Mutations in an antibody Fv against a DEK-C domain-containing protein

The target, a DEK-C domain-containing protein from Agaricomycetidae, has the sequence: MPMPVGGGGFDVGGGGPSDAELEGAVQDVLRNADLNTVTKREVRRTLEERFGMDLMSRKATINAVIDMVLLSQ

The starting Fv has the sequence: VH: QVQLVQSGAEVKKPGASVKLSCKASGFNSGIRPISWVRQAPGQGLEWMGEIISVLDRINYAQKFQGRVTITADTSTSTAYMELSSLRSEDTAVYYCARTKPEIVGDKIGAYLRGFDSWGQGTLVTVSS VL: DIQMTQSPSSLSASVGDKVTITCHASQGISNYLAWYQQKPGKAPKPLIYAASNLQSGVPSRFSGGGSGADYTLTISSLQPEDFATYYCQQTYSLPWTFGQGTKVEIK

The site spans the target's loop from A33 to T39 and helical residues around L30, K40 and L70. The heavy-chain CDRs supply most contacts, while the light chain meets target N36. Numbering is sequential along each chain. All structures and binding outcomes here are computed, and none has been measured.

1. My guess from the modelling is that heavy-chain K107N leaves binding essentially unchanged. This CDR-H3 lysine only grazes target N36 to T39, and asparagine grazes V38 and T39. The positive charge appears dispensable, and the starting design remains the running best.

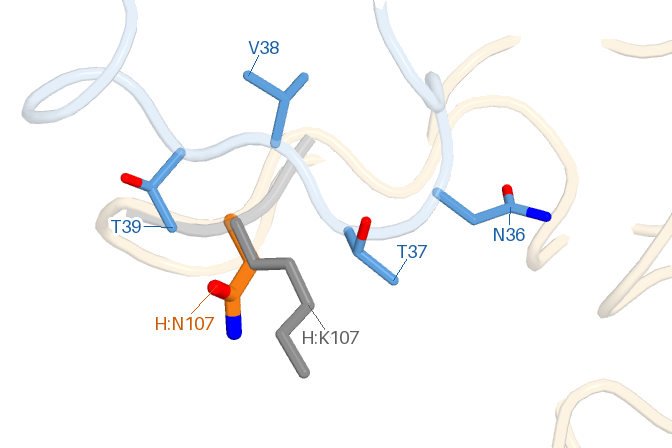
Heavy-chain K107N beside target N36 to T39, with the old side chain gray, the new one orange and target residues blue. These views use one predicted model apiece and draw its polar contacts as dashes; the description keeps to bonds found in a majority of the models.

2. The computed outcome of heavy-chain R57K is no real change in binding. In CDR-H2, arginine hydrogen-bonds to the backbone of target L30, R31 and A33 and rests against R31 and L35. Lysine keeps only the R31 bond, and heavy-chain R32 loses its bond to target L70. These losses cost surprisingly little, but arginine stays.

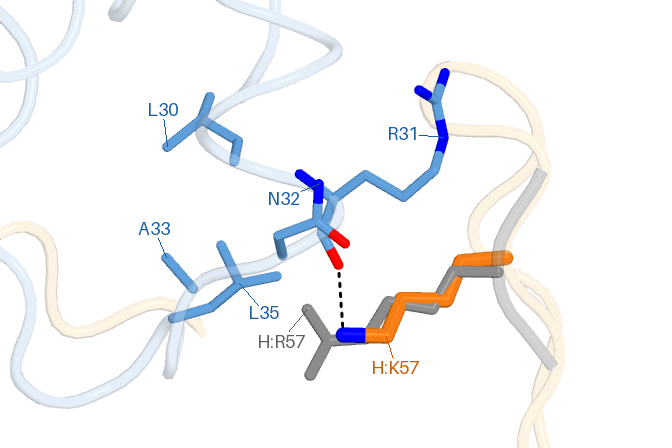
Heavy-chain R57K with target L30, R31, N32, A33 and L35.

3. Predicted affinity for the heavy-chain D106P variant falls sharply. The CDR-H3 aspartate lies against target T39 and K40, pairs backbone to backbone with K40, and bonds to the R41 backbone. The variant cannot be placed reliably on the target. Proline, rigid and lacking an amide hydrogen, plausibly disrupts the pairing, and it is discarded.

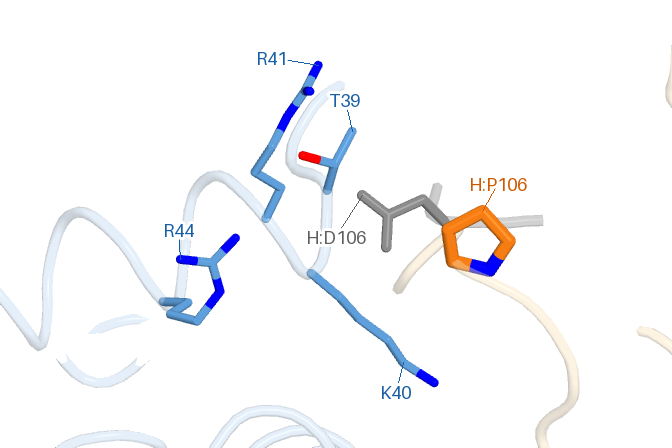
Heavy-chain D106P with target T39, K40, R41 and R44.

4. The heavy-chain G109S variant is set against the running best, and its predicted binding is superior. Glycine forms a backbone hydrogen bond with target L35, whereas serine merely brushes L35 and N36. Heavy-chain R32 and D106 also lose contact with target L71 and T39, respectively. The contacts do not explain the gain, though replacing glycine may steady CDR-H3. This variant becomes the running best.

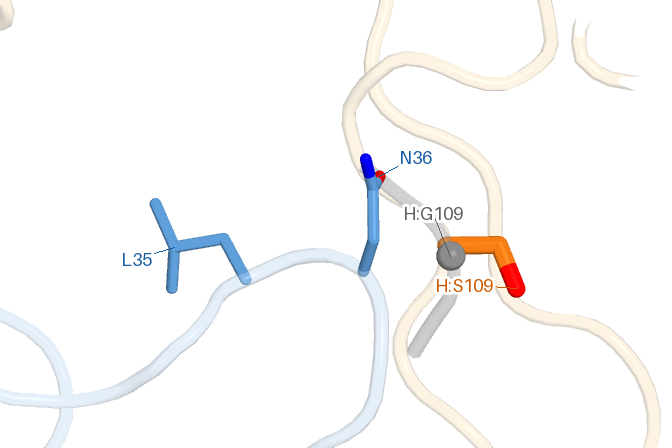
Heavy-chain G109S with target L35 and N36.

5. Introduced into the running best, the heavy-chain D106Q mutation preserves predicted binding. Glutamine loses the bond to target R41 but retains both packing and backbone pairing with K40. Together with step 3, this suggests that the backbone matters more here than the negative charge. Aspartate is retained.

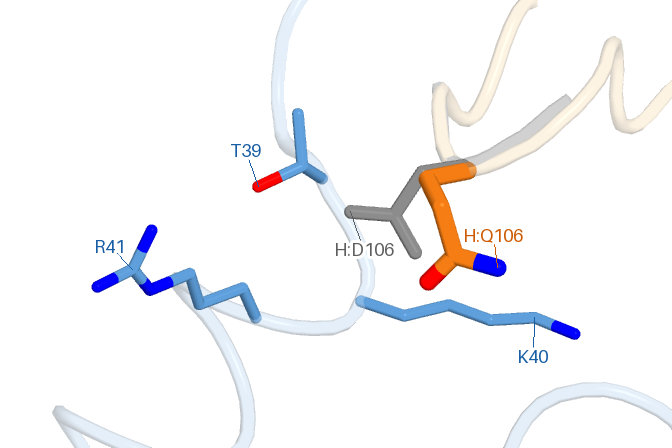
Heavy-chain D106Q with target T39, K40 and R41.

6. My guess from the modelling is that heavy-chain Y111L weakens binding. Both residues bond to target N36 through their CDR-H3 backbone, but only tyrosine also packs against it. A flat ring probably covers the asparagine better than a branched aliphatic side chain does, and tyrosine stays.

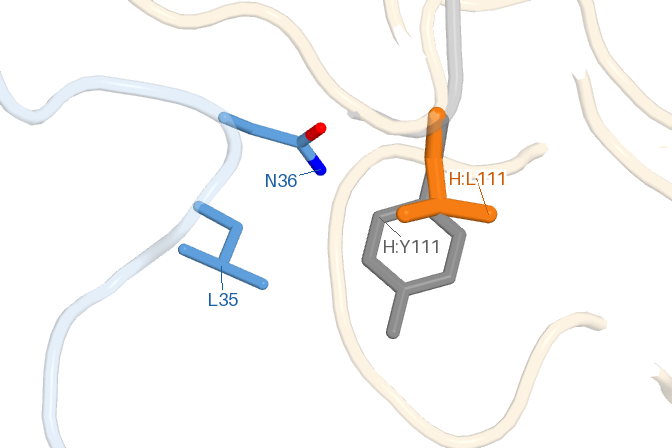
Heavy-chain Y111L with target L35 and N36.

7. The computed outcome of heavy-chain R32K is no appreciable change in binding. By this step the CDR-H1 arginine only skims target S72 and Q73. Lysine makes no lasting contact, and heavy-chain I103 loses its packing against target L71. Neither long, basic side chain seems to contribute much, and the running best stands.

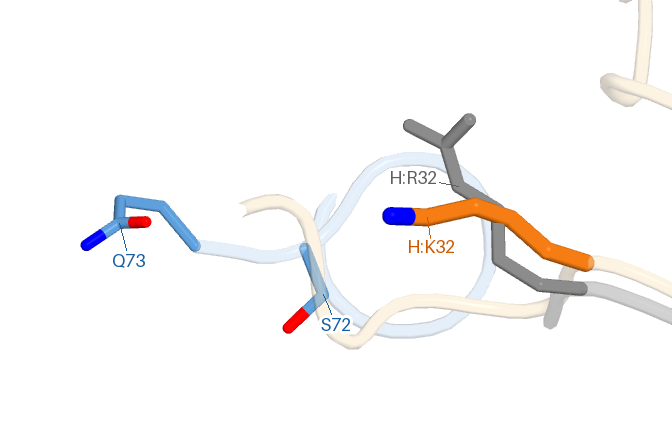
Heavy-chain R32K with target S72 and Q73.

8. Predicted affinity for the heavy-chain S109A variant stays about the same. Alanine, like serine, makes only glancing contact with target L35 and N36. The hydroxyl therefore seems unnecessary, consistent with either small side chain restraining the loop more than glycine does. Serine is kept.

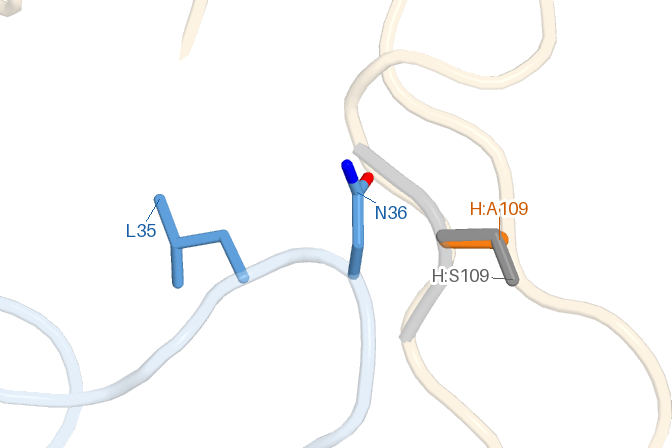
Heavy-chain S109A with target L35 and N36.

9. The variant combining heavy-chain S109K and Y111I is set against the running best, and its predicted binding is far inferior. Lysine, like serine, scarcely reaches target L35 and N36, while isoleucine gives up both the packing and the backbone bond that tyrosine makes with N36. Step 6 makes the lost ring a likely contributor, but the two effects cannot be separated. Neither mutation is kept.

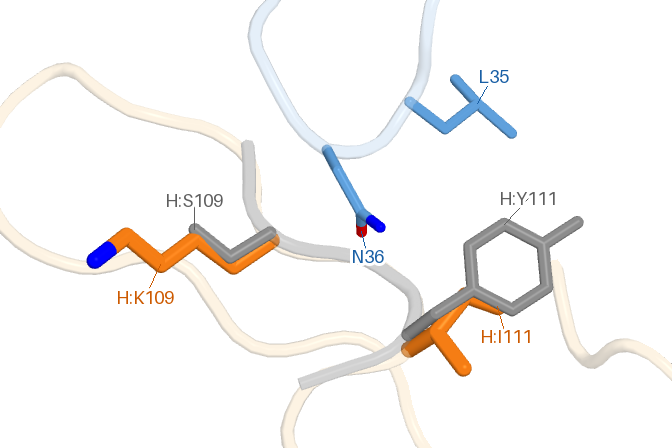
Heavy-chain S109K and Y111I with target L35 and N36.

10. Introduced into the running best, the heavy-chain R32H mutation tightens predicted binding. Where arginine skims target S72 and Q73, histidine hydrogen-bonds to the S72 backbone, although heavy-chain L55 loses its bond to target R31. The compact ring may hold a polar group in place better than flexible arginine or lysine. The mutation is carried forward.

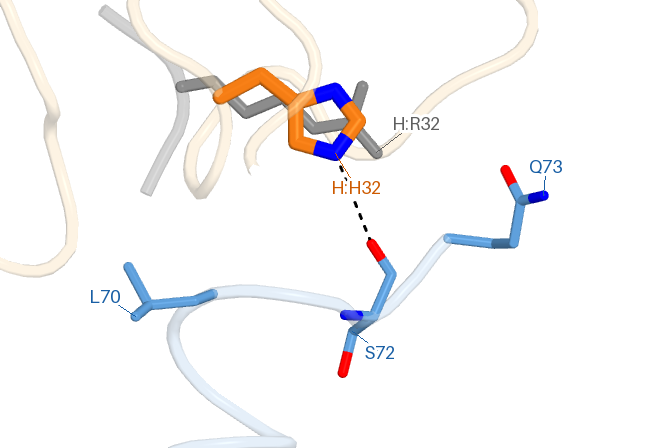
Heavy-chain R32H with target L70, S72 and Q73.

11. My guess from the modelling is that heavy-chain I31F leaves binding much as it is. The CDR-H1 isoleucine now rests against target S72. Phenylalanine also reaches V69, and heavy-chain N28 gains contact with target Q73. The added surface near the end of the target chain brings no evident benefit, so isoleucine stays.

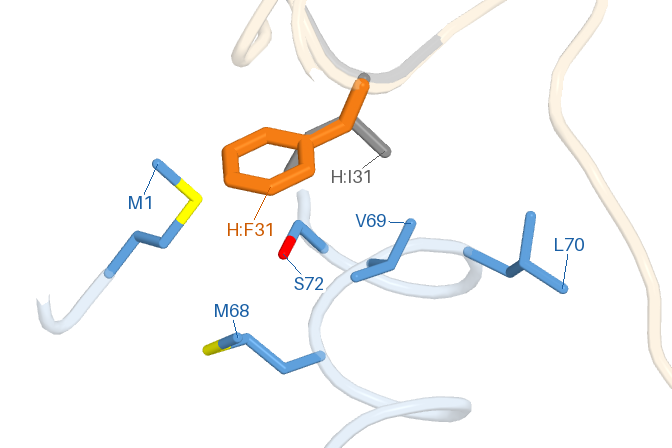
Heavy-chain I31F with target M1, M68, V69, L70 and S72.

12. The computed outcome of heavy-chain I31K is no real change in binding. Lysine replaces the packing against target S72 with hydrogen bonds to S72 and the M68 backbone. Since aliphatic, aromatic and charged residues fare alike, the position appears permissive. The running best is unchanged.

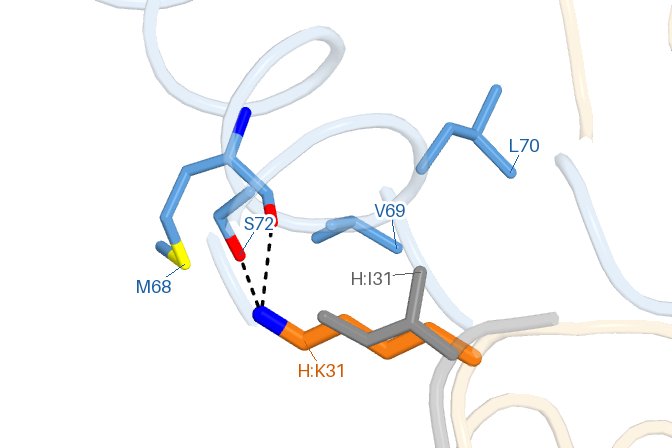
Heavy-chain I31K with target M68, V69, L70 and S72.

13. Predicted affinity for the heavy-chain A110L variant goes down. Leucine keeps the CDR-H3 alanine's backbone bonds to target L35 and N36 and its packing against L35. It also reaches L70, and heavy-chain L55 regains its bond to target R31. These contacts do not account for the loss, though crowding by the larger side chain might. Alanine is retained.

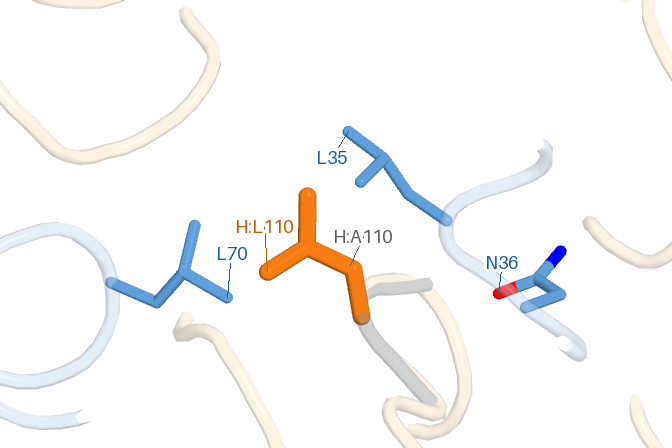
Heavy-chain A110L with target L35, N36 and L70.

14. The variant combining heavy-chain K107G and A110P is set against the running best, and its predicted binding is far poorer. Glycine forfeits lysine's packing against target T37 and only brushes V38. Proline still touches target L35 but loses both backbone bonds. Heavy-chain L55 regains its bond to target R31, yet heavy-chain P101, I103 and I108 lose packing against target L70, K40 and L35, respectively. CDR-H3 probably shifts, but neither mutation can be singled out, and both are dropped.

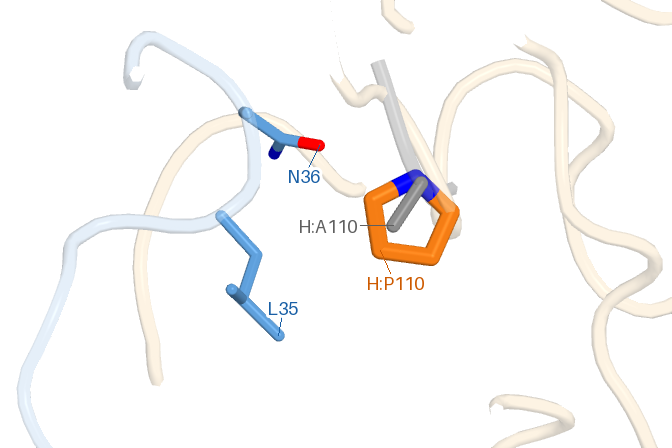
Heavy-chain A110P with target L35 and N36.

15. Introduced together into the running best, heavy-chain I52F and light-chain Y92S tighten predicted binding. In CDR-H2, isoleucine hardly reaches target L35, whereas phenylalanine lies against both L35 and L70. In CDR-L3, serine preserves tyrosine's backbone bond to target N36. Heavy-chain I31 also gains contact with target Q73. An aromatic ring bridging two leucines is a plausible explanation, but neither mutation is tested alone. Both are carried forward.

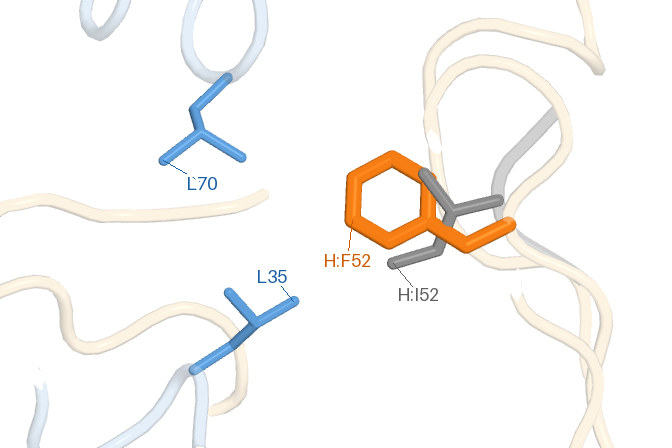
Heavy-chain I52F with target L35 and L70.

16. My guess from the modelling is that heavy-chain L55V leaves binding about level. The CDR-H2 leucine contacts target Q27, L30 and V69, and the shorter valine keeps only L30. Heavy-chain V54 and I108 gain packing against target V69 and I66, respectively, which may compensate. Leucine stays.

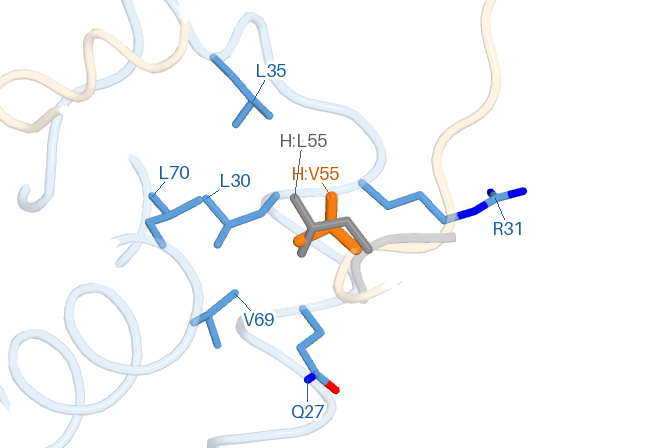
Heavy-chain L55V with target Q27, L30, R31, L35, V69 and L70.

The best design overall comes from step 15 and carries heavy-chain R32H, I52F and G109S with light-chain Y92S. Its interface is modelled with confidence, and its predicted binding is far better than that of the starting design.

Its sequence is: VH: QVQLVQSGAEVKKPGASVKLSCKASGFNSGIHPISWVRQAPGQGLEWMGEIFSVLDRINYAQKFQGRVTITADTSTSTAYMELSSLRSEDTAVYYCARTKPEIVGDKISAYLRGFDSWGQGTLVTVSS VL: DIQMTQSPSSLSASVGDKVTITCHASQGISNYLAWYQQKPGKAPKPLIYAASNLQSGVPSRFSGGGSGADYTLTISSLQPEDFATYYCQQTSSLPWTFGQGTKVEIK

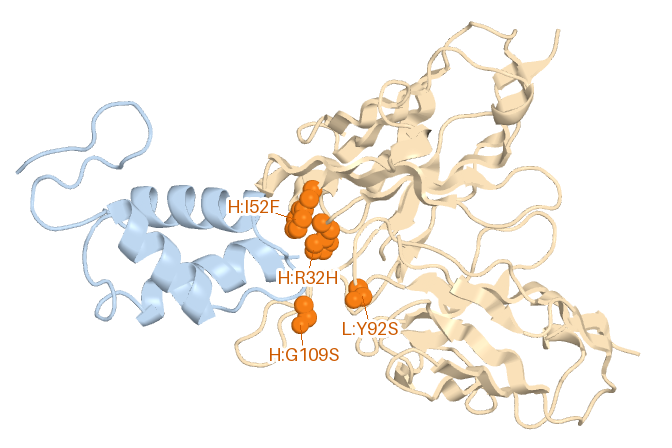
The final complex, with the target pale blue, the binder pale orange and side chains that differ from the start as orange spheres.

The predictions favor a binder that combines backbone hydrogen bonds along target L35 to R41 with hydrophobic cover for target L35 and L70. Heavy-chain D106, I108 and A110 supply backbone pairing, while heavy-chain F52, P101, I103 and I108 supply cover. Target N36 is held by heavy-chain Y111 and light-chain Y32, along with the backbone of light-chain positions 91 and 92.

On the heavy chain, the preferred side chains are histidine at 32, serine or alanine at 109, alanine at 110 and tyrosine at 111. Phenylalanine at 52 is favored in combination with light-chain S92. Heavy-chain positions 31, 55, 57 and 107 tolerate the single substitutions tried, and 106 accepts glutamine. The predictions argue against proline in the backbone-paired stretch of CDR-H3, bulk at 110, and an aliphatic replacement for the ring at 111.